The binder, a nanobody, covered a largely hydrophobic surface on its target, the Staphylococcus PTS system fructose-specific transporter subunit IIABC. Strands bearing isoleucine, leucine and phenylalanine supplied much of this surface, joined by a short helix and by loops mixing nonpolar and charged residues.

The target sequence, possibly a single domain of the protein: MRVTELLTKDTIAMDLMANDKNGVIDELVNQLDKAGKLSDVASFKEAIHNRESQSTTGIGEGIAIPHAKVAAVKSPAIAFGKSKAGVDYQSLDMQPAHLFFMIAAPRRWRPNTSRCFS

The starting nanobody: QVQLVEYGGGSVQAGGYLRLSCVASGSIDSILLAGWYRQAPGKERELVASIISFDITNYADSVKGRFTISRDNAKNTVYLQMNSLKPEDTAVYYCAALVLSGDVSLYWGQGTQVTVSS

A model of the two together, with the target as the first chain:
């Protein structure tokens, strides 16, 4: 229902050029920036790396979901990337990641607009 | 909270066809990715086909031209049309969905058996 509000054609990369984790993050962050979703690219990228350092977002089955919720995001957005060869993302199942969903959220965003208790 | 149920599995002779469906129910804000995986005895689970927004699809090389993935958003249902079936397609087929509902999680159906006899 709301996926087309978050994921638009200008945040889709069907052939990622990167061959490592940092490169994938760079490409996806650049997609979000080109789409006008970020007020501070460096701050958002740092937030992504900080989240990855806690535990990988390579959830297995070829999928990774790098994400951050920070003030540097103007509006909620998702960037999608596809790597045919796959990238070592340190995934939980020890397999390469091929499909990437980078999720950018502003600090106060709630998906359902419902009150949230953390 | 999200439940996926597969339908349409069964036995068929080589050269035949089957259509699988996967019905999603529960608390769903957005489905980012829907797809089909399969696992034959003694083998690792493999991605067969996936679909995201804008009719962007992905297929394993072994099924291209024979299988077609599609979705009906009004019914929260994803389909796999399997034509020109081969004995090598024999497996348990699992529906999977990457669902946004507060956070993002990958959900699995319980699987449906597809058996292709020569």
């Amino acid at each position: 229902m709301r996926v087309t509000e978050l994921l638009t054609k200008d945040t889709i990369a069907m052939d990622l050029m990167a061959n490592d984790k940092n490169g994938v993050i760079d490409e996806l962050v650049n997609q979000l920036d080109k789409a006008g979703k970020l007020s501070d690219v460096a701050s958002f990228k740092e937030a992504i790396h900080n989240r990855e350092s806690q535990s990988t977002t390579g959830i297995g089955e070829g999928i990774a979901i790098p994400h951050a919720k920070v003030a540097a995001v103007k509006s909620p957005a998702i960037a999608f990337g596809k790597s045919k060869a796959g990238v070592d993302y340190q995934s939980l199942d020890m397999q390469p990641a091929h499909l990437f969903f980078m999720i950018a959220a502003p600090r106060r965003w709630r998906p359902n607009t419902s009150r949230c208790f953390s | 909270q999200v439940q996926l149920v597969e339908y349409g599995g069964g036995s068929v002779q080589a050269g035949g066809y089957l259509r699988l469906s996967c019905v999603a129910s529960g608390s769903i804000d957005s489905i980012l990715l829907a797809g089909w995986y399969r696992q034959a005895p003694g083998k690792e689970r493999e991605l067969v086909a996936s679909i995201i927004s804008f009719d962007i699809t992905n297929y394993a090389d072994s099924v291209k031209g024979r299988f077609t993935i599609s979705r009906d958003n009004a019914k929260n249902t994803v389909y796999l049309q399997m034509n020109s079936l081969k004995p090598e397609d024999t497996a348990v087929y699992y529906c999977a969905a990457l669902v946004l509902s507060g956070d993002v999680s990958l959900y699995w159906g319980q699987g449906t058996q597809v058996t292709v006899s020569s």

Residues are numbered sequentially along each chain, not by an antibody scheme. All structures were modelled, so every effect on binding is a prediction, not a measurement. Each trial made one or more swaps in the template, the best design up to that point.

## Trial 1: Isoleucine in CDR1

There was reason to expect that p.Leu33Ile made binding to the target much weaker. The binder's Leu33 had rested against the target's Ile63, Leu99 and Phe101, but the variant could not be placed reliably on the target. Isoleucine is the same size as leucine but branches closer to the backbone, a shape that may have suited this patch poorly. The template kept Leu33.

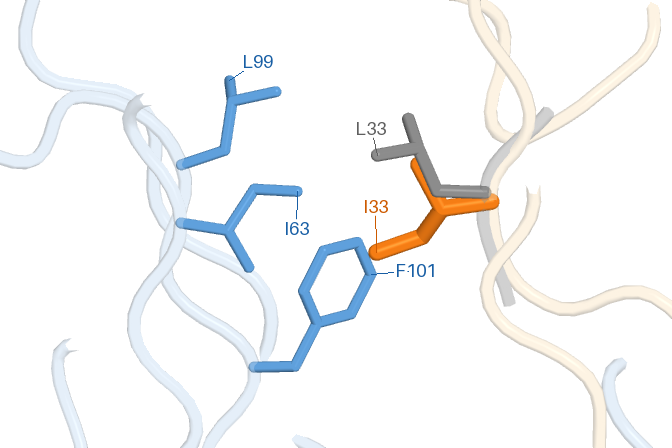
The p.Leu33Ile variant laid onto the earlier pose, with the old side chain gray, the new one orange, and target Ile63, Leu99 and Phe101 blue. Each close-up shows one of several predicted models, with close polar atoms joined by dashes; the description keeps to bonds found in a majority of the models.

## Trial 2: Phenylalanine in CDR1

For p.Leu33Phe, predicted binding to the target was much higher. The binder's Phe33 met the same target residues as leucine had, Ile63, Leu99 and Phe101, and its longer reach probably filled the space better. Elsewhere, binder Asp29 gained contact with target Arg2 and a backbone-to-backbone hydrogen bond with target Val3, while binder Arg45 formed a salt bridge with target Glu61. This variant became the template.

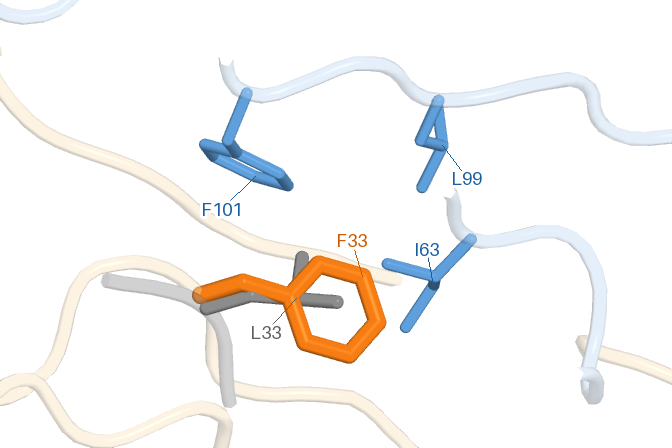
The p.Leu33Phe swap beside target Ile63, Leu99 and Phe101.

## Trial 3: Small residues in CDR2 and CDR3

Carrying p.Phe54Gly + p.Gly102Ser, the nanobody was predicted to bind much more weakly than the template. Binder Phe54 had lain against the target's loop residues Thr8, Lys9 and Ile12, whereas glycine made no lasting contact. Binder position 102 had no stable partner before or after, and Asp29 lost its recent gains. Removing the ring was the likelier cause, though the swaps were not separated. Neither was kept.

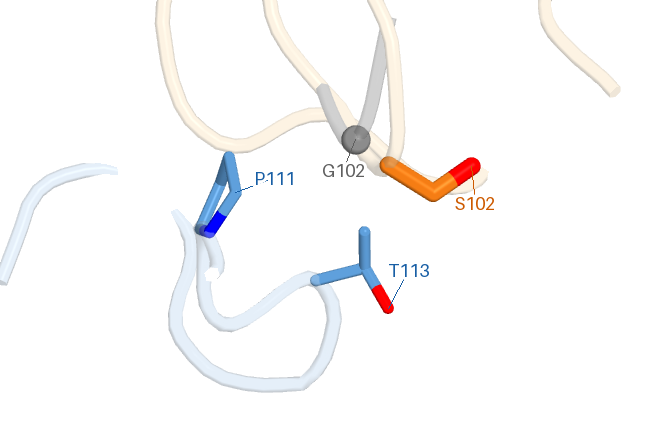
The p.Gly102Ser swap with target Pro111 and Thr113.

## Trial 4: Threonine and proline

There was reason to expect that p.Ala34Thr + p.Ser53Pro made binding stronger. Binder position 34 had no consistent target contact in either form. In CDR2, Ser53 had only grazed target Val3, Thr4 and Leu7, while Pro53 settled against Thr4 and Leu7, and its neighbour Phe54 also reached target Leu7. Proline adds nonpolar surface and restricts the backbone, which may have steadied the loop, but an indirect contribution from Thr34 remained possible. Both swaps entered the template.

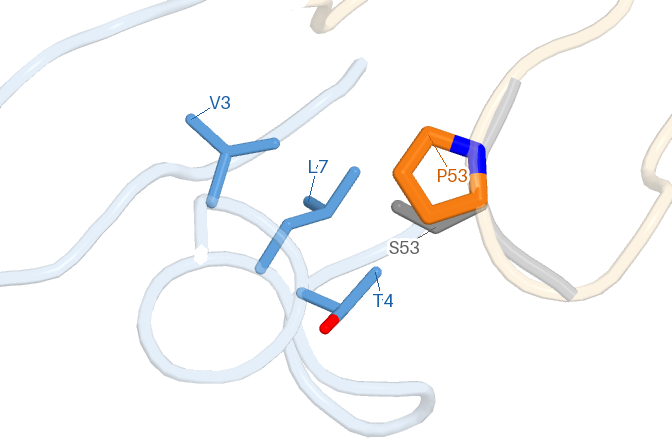
The p.Ser53Pro swap beside target Val3, Thr4 and Leu7.

## Trial 5: Tryptophan in CDR3

For p.Leu106Trp, computed binding was lower. Binder Leu106 had leaned on target Glu61, and tryptophan extended that contact to target Ile59 and Ile63. The added contacts did not explain the decline, although the bulky ring may have been awkward to accommodate. The template stayed unchanged.

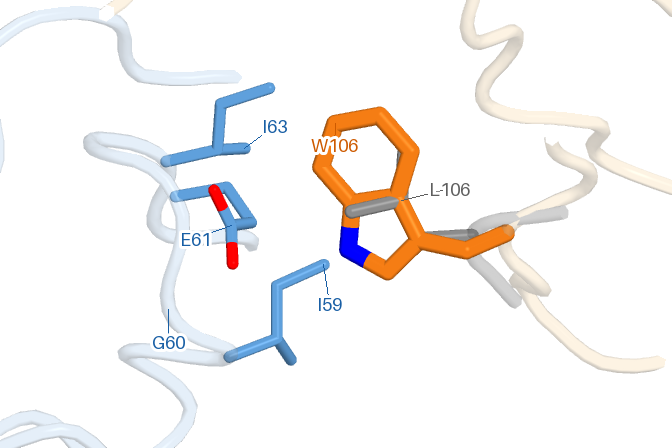
The p.Leu106Trp swap with target Ile59, Gly60, Glu61 and Ile63.

## Trial 6: Glycine at position 106

Carrying p.Leu106Gly, the nanobody was expected to be a weaker binder than the template. Glycine gave up the contact with target Glu61, and a new hydrogen bond from binder Asp103 to the backbone of target Ser118 apparently did not compensate. Together with the tryptophan result, this suggested a preference for a medium-sized side chain. Leu106 was retained.

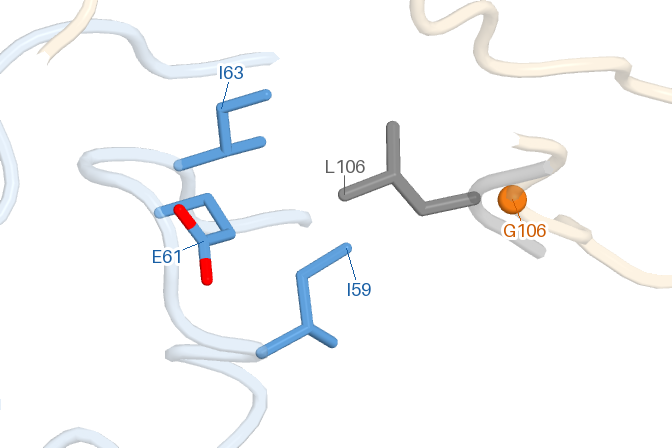
The p.Leu106Gly swap with target Ile59, Glu61 and Ile63.

## Trial 7: Methionine in CDR1

There was reason to expect that p.Phe33Met made binding neither stronger nor weaker. Methionine kept the contacts with target Leu99 and Phe101 but lost Ile63, while binder Leu47 picked up target Leu99. A long, flexible nonpolar chain could apparently stand in for the ring, suggesting that reach mattered more than aromaticity. Phe33 stayed in the template.

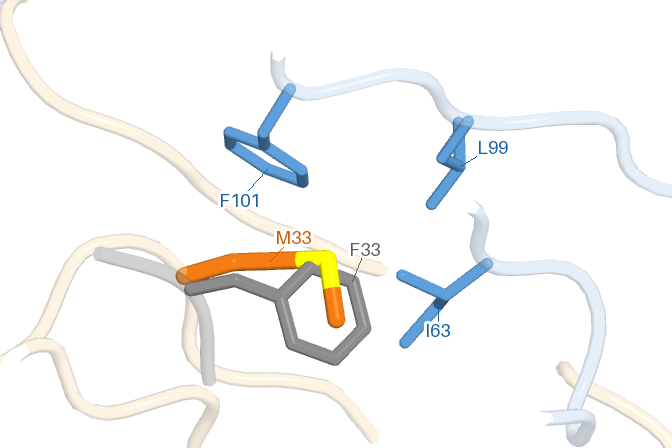
The p.Phe33Met swap beside target Ile63, Leu99 and Phe101.

## Trial 8: Positions 53, 54 and 102

For p.Pro53Leu + p.Phe54Tyr + p.Gly102Asp, predicted binding held steady. Binder Leu53 added target Val3 to proline's partners, Thr4 and Leu7. Binder Tyr54 still lay against target Thr8, Lys9 and Ile12, but traded packing against Leu7 for a hydrogen bond to its backbone. Binder Gly102 had skimmed target Pro111 and Asn112, whereas aspartate met target Arg115 and hydrogen-bonded to its backbone. Binder Asn58, however, lost its hydrogen bond to target Lys82, so gains and losses may have cancelled. None of the swaps was carried forward.

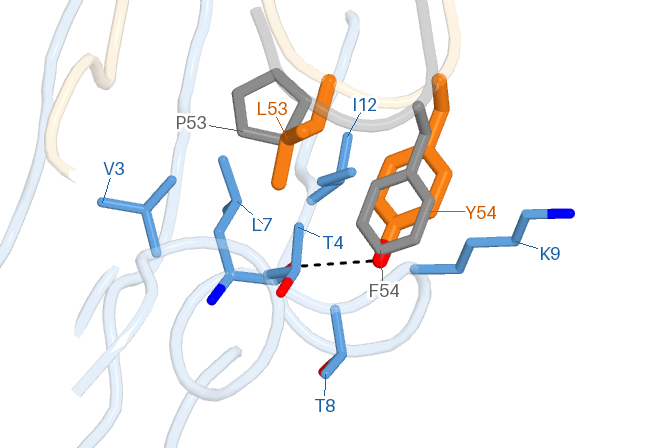
The p.Pro53Leu + p.Phe54Tyr swaps with target Val3, Thr4, Leu7, Thr8, Lys9 and Ile12.

## Trial 9: Valine at position 30

Carrying p.Ser30Val, the nanobody was predicted to bind about as well as the template. In CDR1, Ser30 had only brushed target Val3. Valine made fuller contact, but binder Leu32 lost its own hold on Val3, so one nonpolar contact seemed simply to replace another. The swap was not kept.

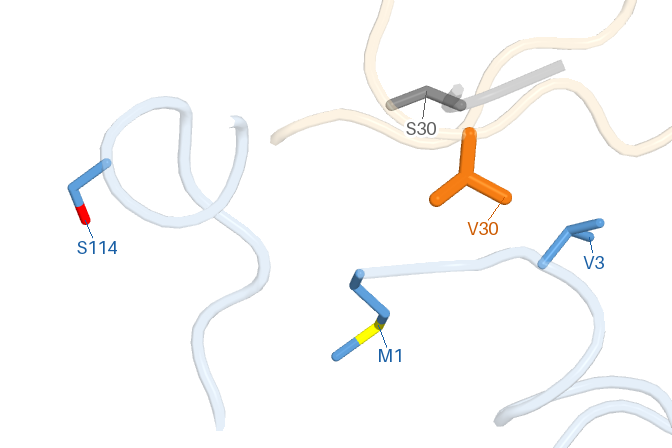
The p.Ser30Val swap with target Met1, Val3 and Ser114.

## Trial 10: Glutamine at position 30

There was reason to expect that p.Ser30Gln left binding much the same. Where serine had grazed target Val3, the longer glutamine made only glancing contact with target Met1, Arg2 and Val3. With both valine and glutamine tolerated, this position appeared to contribute little. The template kept Ser30.

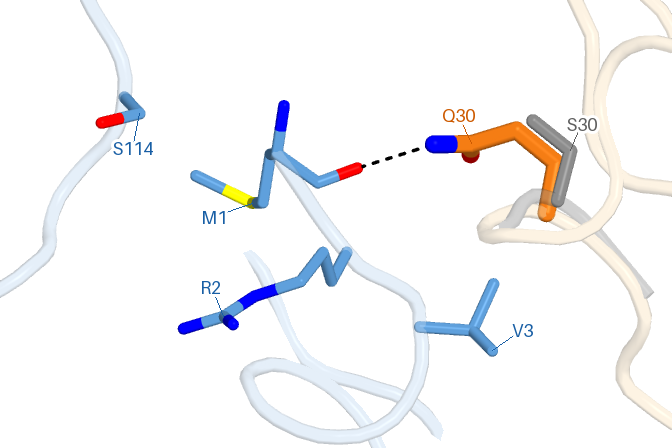
The p.Ser30Gln swap with target Met1, Arg2, Val3 and Ser114.

## Trial 11: Positions 33 and 54

For p.Phe33Tyr + p.Phe54Ile, modelled binding was lower. Binder Tyr33 kept target Ile63, Leu99 and Phe101 as partners, while binder Ile54 retained target Ile12 but lost Leu7, Thr8 and Lys9. The binder's Tyr37 lost its hydrogen bond to the backbone of target Glu61, the binder's Asp61 lost its salt bridge to target Lys84, and some packing shifted elsewhere. A hydroxyl among nonpolar residues, reduced coverage of the target loop, or both could have been responsible. Both swaps were dropped.

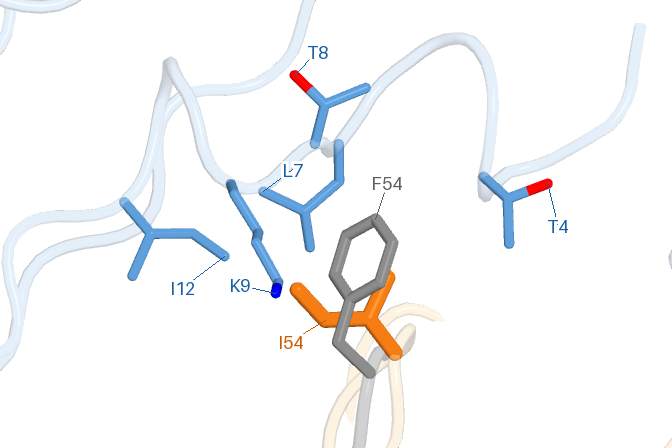
The p.Phe54Ile swap with target Thr4, Leu7, Thr8, Lys9 and Ile12.

## Trial 12: Positions 30, 98 and 102

Carrying p.Ser30Thr + p.Leu98Ala + p.Gly102Tyr, the nanobody was expected to be a far weaker binder than the template. In CDR3, Leu98 had pressed against target Phe101, a contact that alanine did not sustain. Binder Thr30 grazed target Val3 as serine had, and binder Tyr102 lost glycine's faint contact with target Pro111 and Asn112. The salt bridge from binder Asp61 to target Lys84 also disappeared. Shortening Leu98 was a plausible cause, though this trial did not isolate it. The template was unchanged.

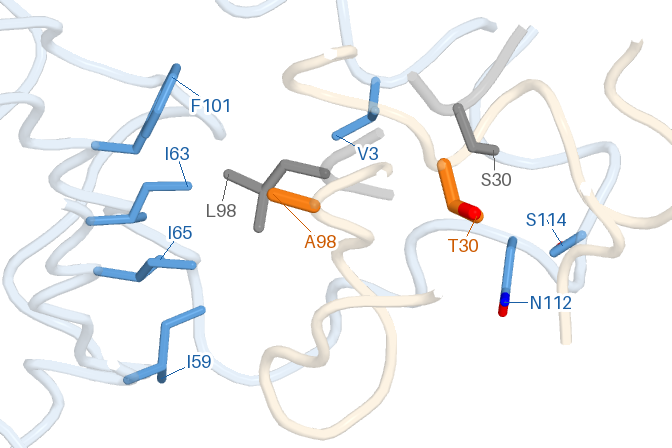
The p.Ser30Thr + p.Leu98Ala swaps with target residues including Val3, Ile63, Ile65 and Phe101.

## Trial 13: Proline and asparagine

There was reason to expect that p.Phe33Pro + p.Leu106Asn made binding much weaker. Binder Phe33 had covered target Ile63, Leu99 and Phe101, and binder Leu106 had met target Glu61. The variant gave no trustworthy binding arrangement, so its contacts could not be read. Proline may have distorted the backbone or left the patch unfilled, and asparagine offered less nonpolar surface than leucine. Neither swap was kept.

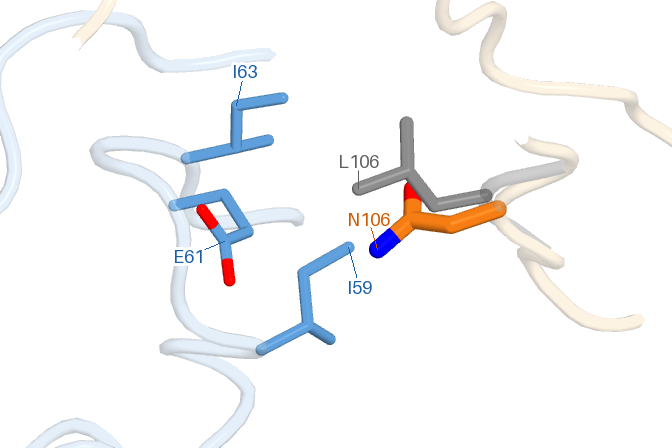
The p.Leu106Asn swap, with the variant laid onto the earlier pose beside target Ile59, Glu61 and Ile63.

## Trial 14: Glycine at position 98

For p.Leu98Gly, predicted binding was much lower. The contact with target Phe101 vanished, and binder Leu32, Phe33 and Asp61 parted from target Val3, Leu99 and Lys84, respectively. A new salt bridge between binder Asp29 and target Arg2 evidently fell short of making up for this. The single swap isolated position 98, where leucine probably both covered hydrophobic surface and helped seat the rest of the binder. Leu98 stayed.

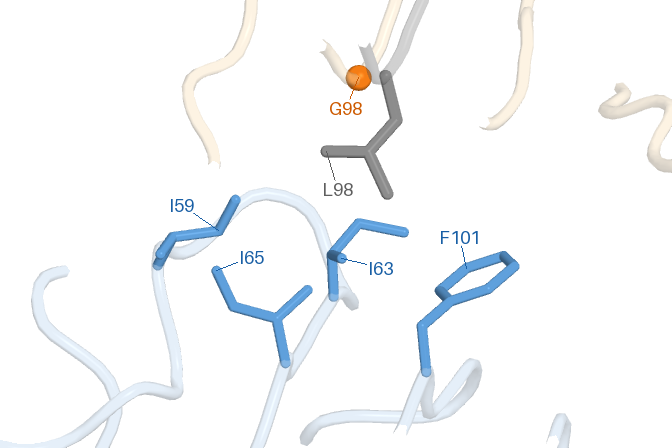
The p.Leu98Gly swap with target Ile59, Ile63, Ile65 and Phe101.

## Trial 15: Polar residues in CDR2 and CDR3

Carrying p.Phe54His + p.Gly102Asp + p.Val104Thr, the nanobody was predicted to be a stronger binder than the template. Binder His54 stayed against target Thr8 and Lys9, exchanged packing against Leu7 and Ile12 for Thr4, and hydrogen-bonded to the backbone of Thr4 and Leu7. Its ring nitrogens can pair with exposed backbone groups as phenylalanine cannot, which may have suited this junction of helix and loop.

Binder Asp102 lay against target Phe117, replacing glycine's light touch on Pro111 and Asn112. Binder Thr104 kept target Ile65 but released Ile103. Meanwhile, binder Leu100 gained target Ile78 and Ile103, and binder Leu98 gained target Ile65, although binder Pro53 and Ile56 lost target Leu7 and Ile12, respectively. No swap could be credited alone, and all three entered the template.

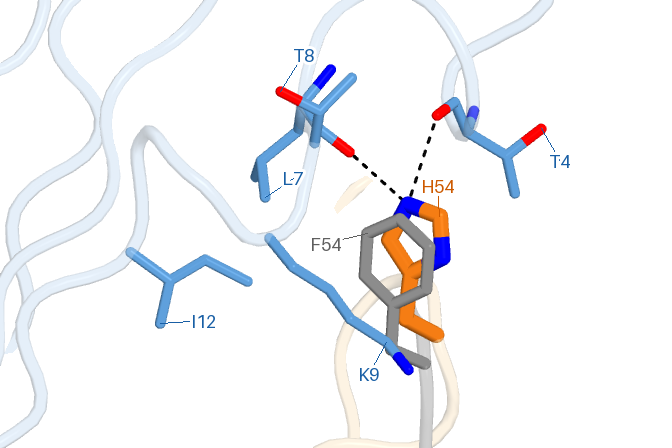
The p.Phe54His swap with target Thr4, Leu7, Thr8, Lys9 and Ile12.

## Trial 16: Neighbours in CDR2

There was reason to expect that p.Pro53Ile + p.His54Tyr made binding much weaker. Binder Pro53 had touched target Val3 and Thr4, and binder His54 had bonded to the target backbone at Thr4 and Leu7. The variant sat differently, with its Ile53 on target Ile103 and its Tyr54 against target Met1, Pro111 and Asn112, hydrogen-bonding to the backbone of the latter two. Since tyrosine had been tolerated beside Leu53, the cause may have been isoleucine's branching or the combination in this template. Both swaps were rejected.

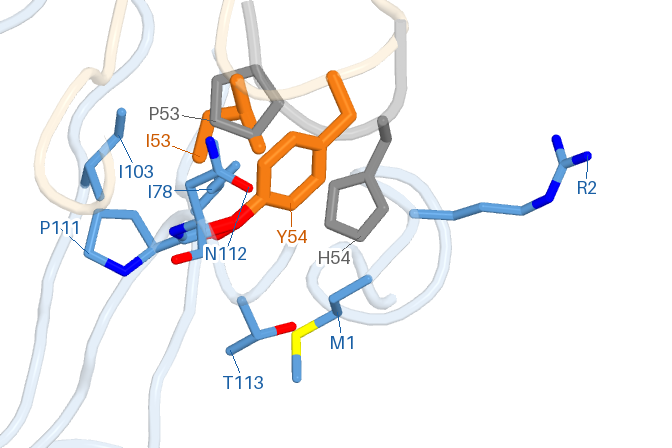
The p.Pro53Ile + p.His54Tyr swaps, with the old binder laid onto the new pose near target Met1, Ile103, Pro111 and Asn112.

## What the predictions favored

The best design came from trial 15 and was predicted to bind far more strongly than the start, with a confidently modelled interface. It carried p.Leu33Phe + p.Ala34Thr + p.Ser53Pro + p.Phe54His + p.Gly102Asp + p.Val104Thr.

Its sequence: QVQLVEYGGGSVQAGGYLRLSCVASGSIDSILFTGWYRQAPGKERELVASIIPHDITNYADSVKGRFTISRDNAKNTVYLQMNSLKPEDTAVYYCAALVLSDDTSLYWGQGTQVTVSS

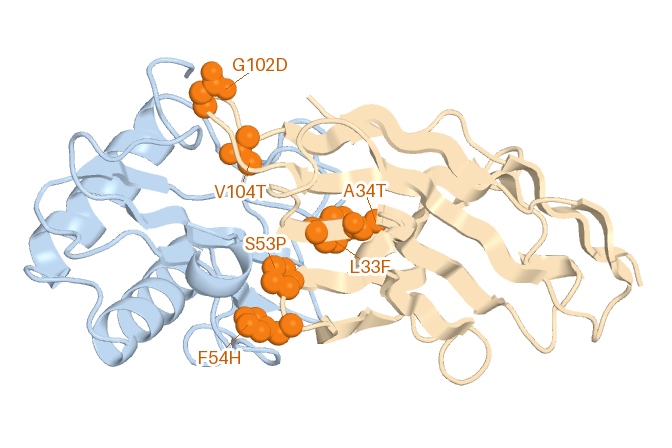
The whole final complex, with the target pale blue, the binder pale orange, and side chains that differ from the start as orange spheres.

The predictions favored a binder that covered the target's Ile63, Ile65, Leu99 and Phe101 with well-fitted nonpolar side chains. Single swaps supported phenylalanine or methionine at binder position 33, leucine at 98, and a medium-sized residue such as leucine at 106. In CDR2, Pro53 and His54 were favored against the target's helix and adjoining loop, though each arrived with other swaps, as did Thr34, Asp102 and Thr104. Binder Tyr37 and Arg45 made polar links to target Glu61, and binder Asn58 and Asp61 to target Lys82 and Lys84, respectively, but these positions were never varied. Binder position 30 was permissive.

The predictions argued against isoleucine at binder position 33, trimming Leu98, and either tryptophan or glycine at 106. Less directly, combined swaps cautioned against proline or tyrosine at 33, isoleucine at 53, asparagine at 106, and giving up the ring at 54.